# Sequence variants of a minibinder against a Paenibacillus alginate biosynthesis regulatory protein

The target is an alginate biosynthesis regulatory protein from Paenibacillus, possibly a single domain of it.

Target sequence: MKAIVIDDENPALMQMQRLIHRDGRLEIAGAYTQAQDALDQWASCEADIVFLDIEMPGMNGLEAGKRLQQLDPDVHIVYVTAYNDHILASVHEGDVYLLKPVDPQRFQQTVTVLQRRIAHKKPN

Starting binder sequence: MSEKEIVAEILREVFERLLERAKASLSGFPKEDVEEFDRLMREAFRKILRKALRYVGSPLPPLVENFRAHILMAIEVYIDELKKKKAAR

This is the structural model for those sequences.
Amino acid sequence: MKAIVIDDENPALMQMQRLIHRDGRLEIAGAYTQAQDALDQWASCEADIVFLDIEMPGMNGLEAGKRLQQLDPDVHIVYVTAYNDHILASVHEGDVYLLKPVDPQRFQQTVTVLQRRIAHKKPN
Amino acid sequence: MSEKEIVAEILREVFERLLERAKASLSGFPKEDVEEFDRLMREAFRKILRKALRYVGSPLPPLVENFRAHILMAIEVYIDELKKKKAAR
């Protein structure tokens, strides 16, 4: 399984990459500090999963997630946010989220759920 | 002062204390590496602070605690990178 990470904060981007490496089930296909760069390179990444910061300047993560889903309806988006009040009200049913700073055990549980979802859609 | 300015001063004080403690723990590292760490942390602080200030009006103790945890994560990440760099020598 391949994942990309989108977050304008370098330490958060690096922490997510550390979590992915420590977990070992995902390959990093890209890491972006701007959502538009990820959108521009989407076809070449061949990613199954996107870890996407909601609180980005310019294009916020909810809009970026919508555009990614339009490009690839099978993409699995994990929204990452520091604040769970009003932002979580905008997350659709079936979407997954992680609170920053991301807890490693919550990350591992999230990947387990996504692995099962992807396996059920791709029984081959 | 505005509520946003008051909160910003509180969060800056939290950041400066955490940064000072982190830099004190780096006594075995080259001066230039500690200076780069300081620069990177201040860049991260500006972005984390900007995002936190969009939520002024929320209860202050959880806002401060989340900010503190966020800064500590950034410290951990950058110190780990320094340790990897030192070990590779």

All structures and binding outcomes here are computed, and none is measured experimentally.

(1) The predicted affinity of the A44->V, R54->L mutant rises above that of the starting sequence. Both edits lie in helix 2. A44 touches only target P11, whereas the larger valine also reaches target E9. R54 only grazes target E55, while leucine rests against it. Elsewhere, binder R50 meets target P57 and binder E81 forms a salt bridge with target R18, although binder K51 loses a hydrogen bond to the target backbone. Closer nonpolar packing plausibly explains the gain, but neither edit is tested alone. This mutant becomes the parent sequence.

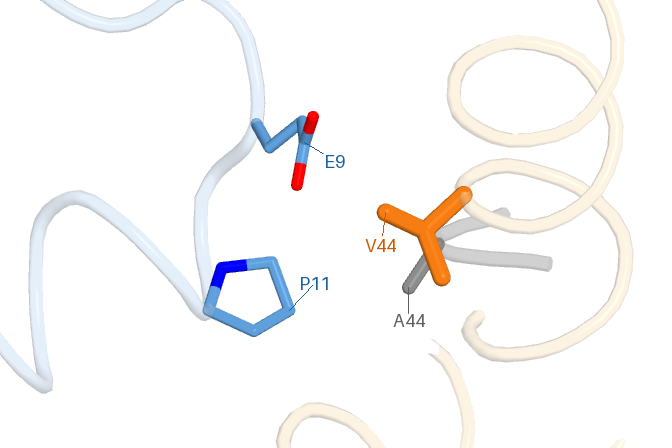
A44->V beside target E9 and P11, with the old side chain in gray, the new one in orange and target residues in blue. Dashes in these pictures mark polar contacts in a single prediction; the text goes by what most predictions agree on, which may be fewer bonds.

(2) For the V44->I, V77->W mutant, the interface is predicted to bind far worse. In the parent sequence, V44 lies against target E9 and P11, and V77 in helix 3 covers target P11 and M14. The mutant cannot be placed reliably on the target, so its contacts are unknown. Both edits add bulk around target P11, where room may be limited. The parent sequence is kept.

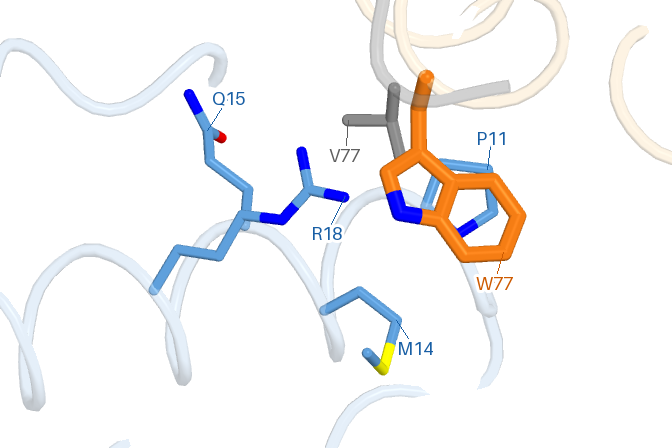
V77->W with target P11, M14, Q15 and R18.

(3) Against the target, K51->R with A69->V is expected to make a far worse binder. K51 in helix 2 forms salt bridges with target D7, D8, E9 and D53, and A69 in helix 3 touches target P101. No dependable complex emerges for the mutant. Arginine keeps the charge, but its broad, flat end may fit the acidic cluster less well than lysine's compact amine; valine could also crowd the proline. Neither edit is retained.

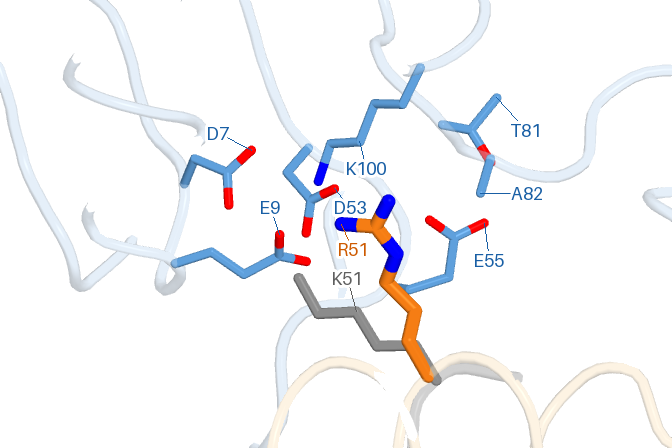
K51->R laid onto the parent pose, with target D7, E9, D53, E55 and K100.

(4) Mutant L54->Y, L63->I has lower predicted affinity than the parent sequence. L54 leans on target E55 and L63 in helix 3 on target Y83, but neither replacement holds a steady target contact. Leucine's shape seems better suited to one or both sites, and a new contact between binder F67 and target A82 does not compensate. Both leucines stay.

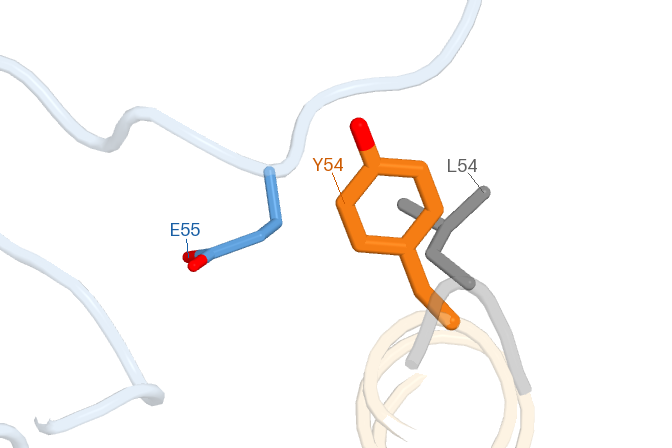
L54->Y with target E55.

(5) N66->L with M73->F: a far worse binder in the prediction. Both positions are in helix 3. N66 hydrogen-bonds to the backbone of target A82 and touches target Y83, while M73 nestles among target P11, A12, Q15 and P101. The mutant's placement is uncertain. Leucine's side chain cannot supply the hydrogen bond, and a rigid ring may not follow a hollow that flexible methionine fills. Both edits are dropped.

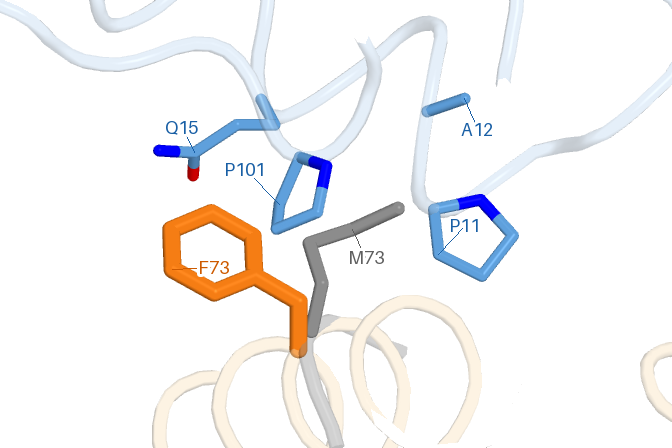
M73->F laid onto the parent pose, with target P11, A12, Q15 and P101.

(6) The computed affinity of the K51->T, A52->E mutant sinks far below that of the parent sequence. No reliable binding mode is found. Threonine is short and neutral, so it cannot replace the salt bridges of K51. Glutamate adds a negative charge next door, where A52 only brushes target Y83. Together they probably make helix 2 a poor match for the target's acidic cluster, and neither is kept.

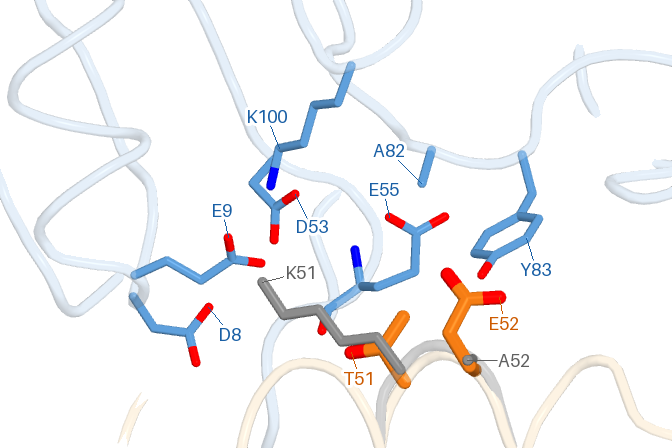
K51->T and A52->E laid onto the parent pose, with target D8, E9, D53, E55 and Y83.

(7) For the A69->G, D80->E mutant, the modelled interface binds better. D80 in helix 3 already forms a salt bridge with target R18, and the longer glutamate keeps it while also lying against that arginine. Glycine gives up most of alanine's contact with target P101. Binder K51 and F67 now touch target A82, and binder Y55 reaches target D85. The gain may reflect glutamate's reach or a small resettling of the helices. Both edits enter the parent sequence.

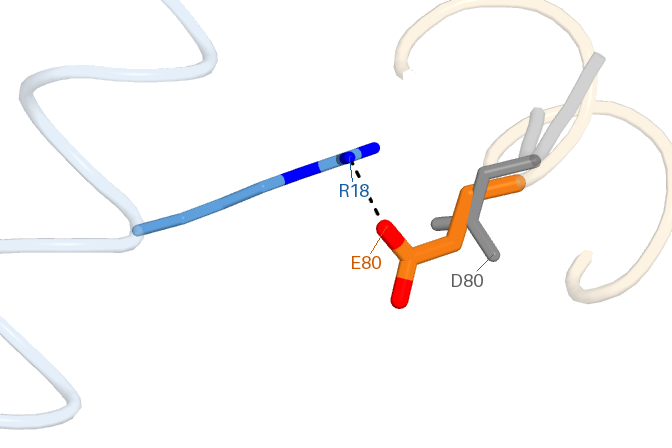
D80->E with target R18.

(8) Against the target, K47->M with M73->F is predicted to make a much weaker binder. K47 in helix 2 hydrogen-bonds to the backbone of target D8, and M73 contacts target A12, Q15 and P101. The mutant yields no trustworthy complex. Methionine lacks lysine's hydrogen-bond donor, and phenylalanine at 73 again accompanies a large loss, though again with a second edit. The parent sequence is unchanged.

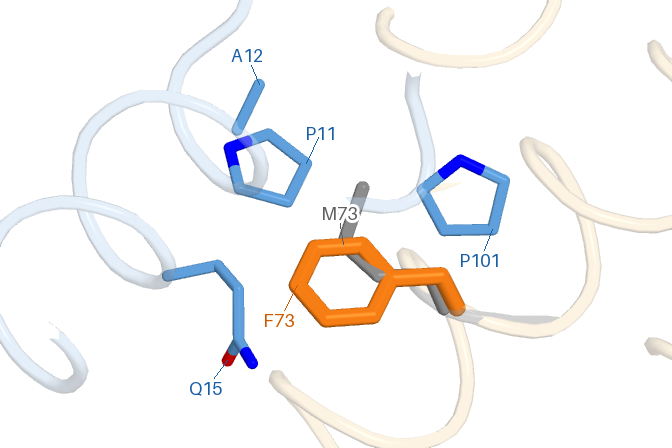
M73->F superposed on the parent pose, with target P11, A12, Q15 and P101.

(9) Mutant H70->Q, A74->W shows a large decrease in computed affinity relative to the parent sequence. In helix 3, H70 hydrogen-bonds to target E9 and rests on target K100, while A74 sits against target P11. The new contacts cannot be assigned with confidence. Glutamine is polar and similar in size to histidine, whereas tryptophan is far larger than alanine, so crowding at the proline is the likelier cause. The pair is discarded.

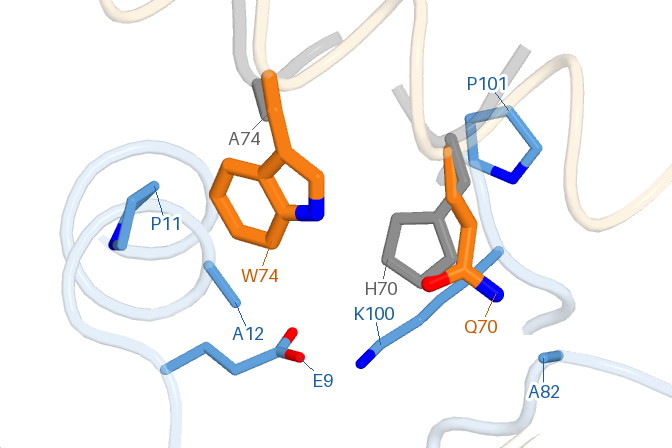
H70->Q and A74->W with target E9, P11, A12, A82, K100 and P101.

(10) K47->R with E81->W: a much poorer binder, as modelled. The parent residues provide the hydrogen bond to target D8 and, from helix 3, a salt bridge to target R18. The mutant has no well-defined position on the target. Tryptophan cannot pair charges with R18, and arginine may not reproduce lysine's bonding geometry; either could be responsible. Neither edit is carried forward.

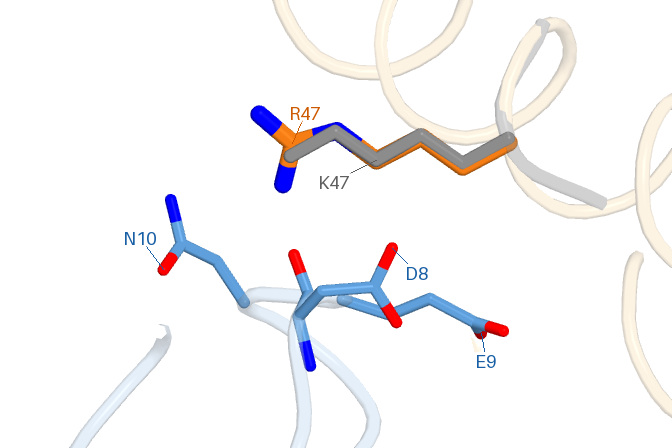
K47->R laid onto the parent pose, with target D8, E9 and N10.

(11) The predicted affinity of the Y55->M, Y78->F mutant falls far below that of the parent sequence. Binder Y55 in helix 2 hydrogen-bonds to target E55 and also lies against target Y83 and D85. Binder Y78 in helix 3 covers target P11 and M14. The mutant's bound arrangement is unresolved. Both edits remove a hydroxyl and methionine also loses the ring, any of which may matter. Both tyrosines stay.

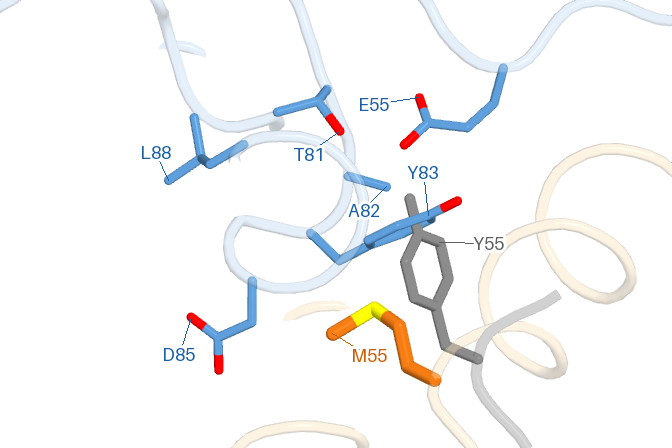
Y55->M with target E55, A82, Y83 and D85.

(12) For the R50->Y, Y55->I mutant, the interface is expected to bind far worse. Tyrosine at 50, in helix 2, keeps the contact with target P57 but loses arginine's salt bridge to target D8. Isoleucine touches target A82 and Y83 but lacks the hydrogen bond to target E55. Binder L63 and F67 also come away from target Y83. Nonpolar contact appears unable to replace the lost polar pairings, and the parent sequence stands.

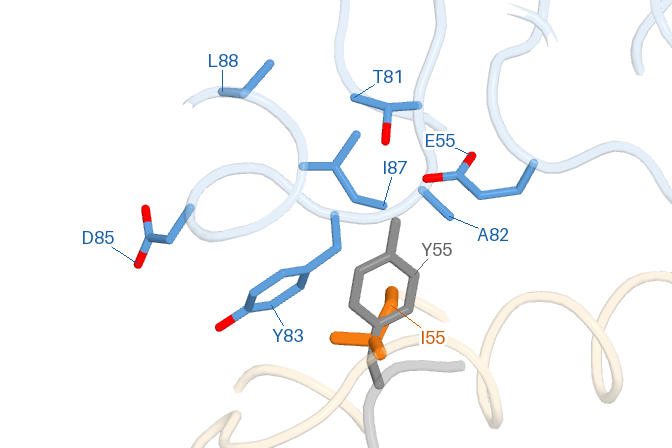
Y55->I with target E55, A82, Y83 and D85.

(13) Against the target, K47->Y with A74->W makes for far weaker predicted binding. The edits replace the lysine bonded to target D8 and the alanine facing target P11, and no credible complex results. This second loss with tryptophan at 74 suggests that the site needs a small side chain, although the lysine's removal may contribute. Both edits are set aside.

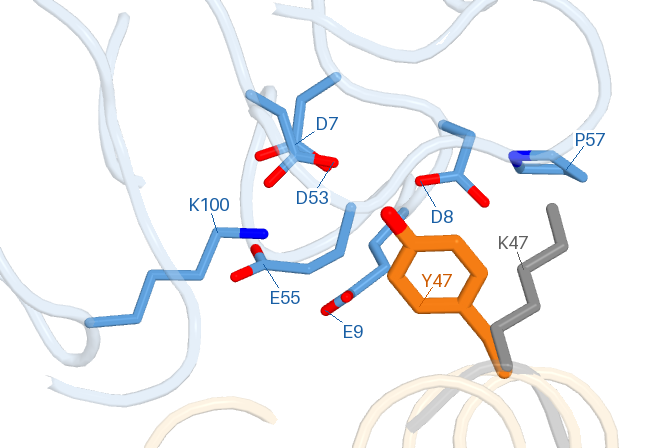
K47->Y laid onto the parent pose, with target D7, D8, E9, E55 and P57.

(14) Mutant N66->S, F67->E has sharply reduced modelled affinity relative to the parent sequence. N66 and F67 hold helix 3 against target A82 and Y83. The mutant sits differently, with S66 on target T112 and E67 grazing target V113 and R117. Shortening the asparagine and exchanging an aromatic ring for a charge probably undermine the original fit. Neither edit is kept.

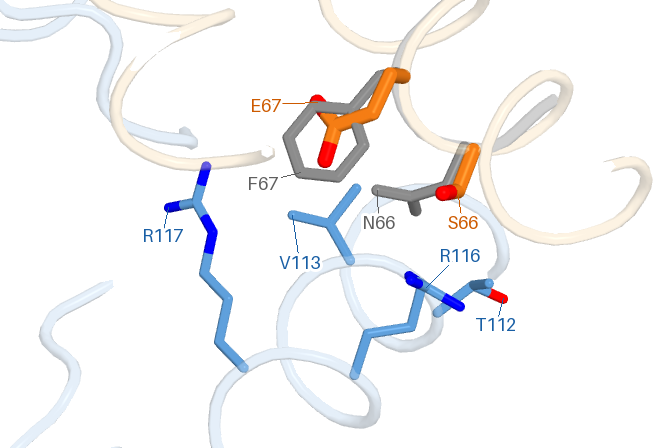
N66->S and F67->E, with the parent binder laid onto the mutant's pose, near target T112, V113, R116 and R117.

(15) R12->E with V44->S: a worse binder by prediction. Binder position 12, in helix 1, has no lasting target contact with either residue. V44 fits against target E9 and P11, whereas the smaller, polar serine only skims the proline. Binder L63 also loses target Y83. Reduced packing is the simplest explanation, though an indirect effect of the charge reversal is possible. The parent sequence is retained.

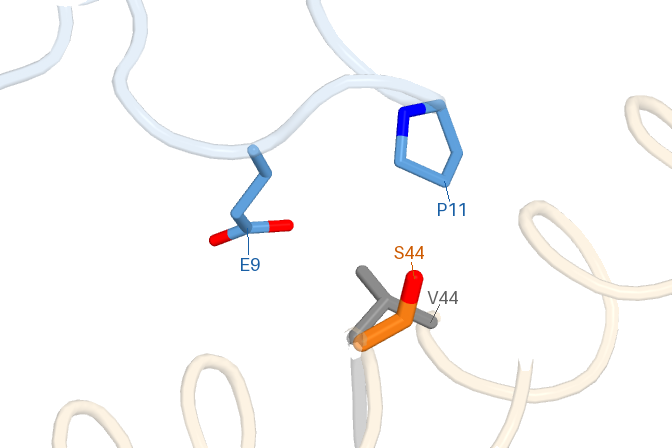
V44->S with target E9 and P11.

(16) The expected affinity of the R50->A, E81->D mutant drops far below that of the parent sequence. Alanine loses the salt bridge to target D8 and the contact with target P57. Aspartate touches target M14 but no longer pairs with target R18, presumably because it is shorter than glutamate. Losing a charge pair on each helix plausibly accounts for the decline, and both edits are rejected.

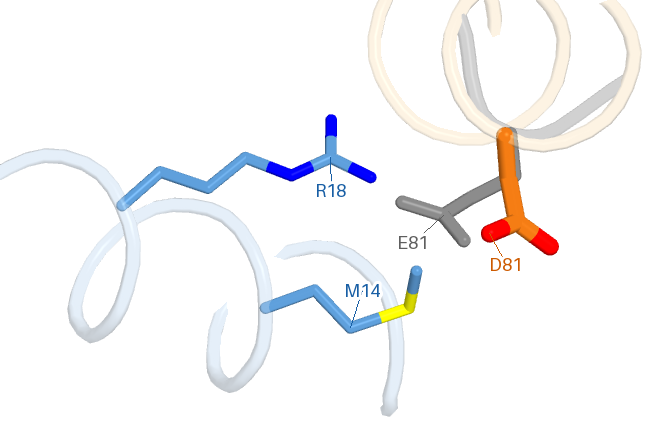
E81->D with target M14 and R18.

(17) For the I48->L, G69->Q mutant, the computed interface binds far worse. I48 in helix 2 has only marginal contact with target E9, as does G69 with target P101, and the mutant cannot be positioned with confidence. These contacts do not explain so large a loss, although glutamine may be too big beside the proline. The parent sequence stays as it is.

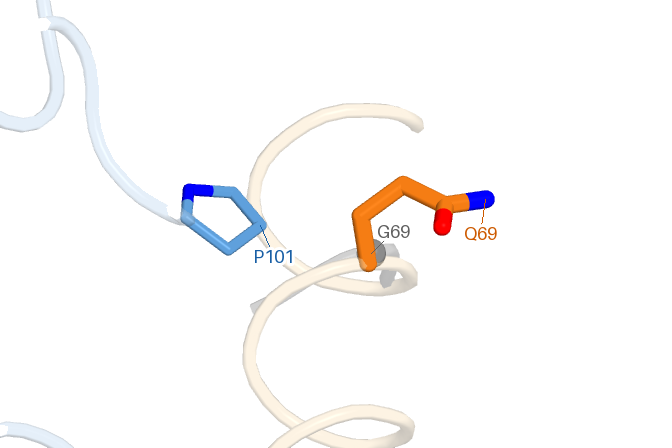
G69->Q with target P101.

(18) Against the target, G69->A with H70->Q is predicted to make a better binder. Alanine restores the starting contact with target P101. Glutamine stays against target K100 but exchanges histidine's hydrogen bond to target E9 for one to the backbone of target A82. Binder N66 in turn moves its hydrogen bond from the backbone of target A82 to that of target K100. The gain may come from this network, the restored methyl group or both, and it points to A74->W as the main liability in mutant 9. Both edits are kept.

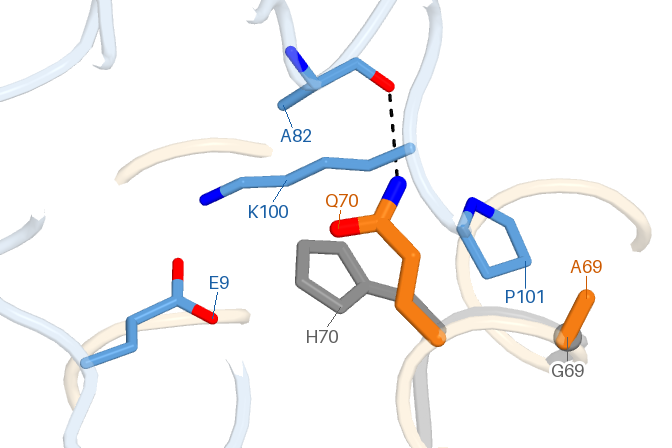
H70->Q and G69->A with target E9, A82, K100 and P101.

Mutant 18 is the best design overall, with a confidently modelled interface and far better predicted binding than the start. Its net edits are A44->V, R54->L, H70->Q and D80->E.

Final binder sequence: MSEKEIVAEILREVFERLLERAKASLSGFPKEDVEEFDRLMREVFRKILRKALLYVGSPLPPLVENFRAQILMAIEVYIEELKKKKAAR

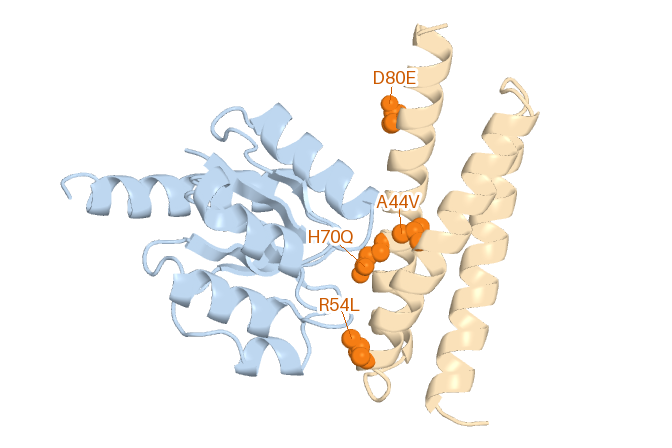
The final complex, with the target in pale blue, the binder in pale orange and side chains that differ from the start as orange spheres.

Because all edits come in pairs, preferences at single positions are inferences. On binder helix 2, the predictions favor lysine at 51 for the target's D7, D8, E9 and D53 cluster, lysine at 47 for the backbone of target D8, and leucine at 54 and tyrosine at 55 against target E55. Around target P11 and M14, they favor closely sized, largely nonpolar binder residues: V44, M73, A74, V77 and Y78.

On helix 3, they also favor hydrophobic L63 and F67 against target Y83, amides at 66 and 70 that bond to the target backbone, alanine or glycine at 69, and glutamate at 81 facing target R18. Binder R50 and E80 belong to the favored sequence too, although their salt bridges do not appear in the final model. The predictions disfavor extra bulk near target P11 and P101, loss of positive charge opposite the acidic cluster, and replacements that keep a charge but alter its reach or shape at binder 47, 51 or 81.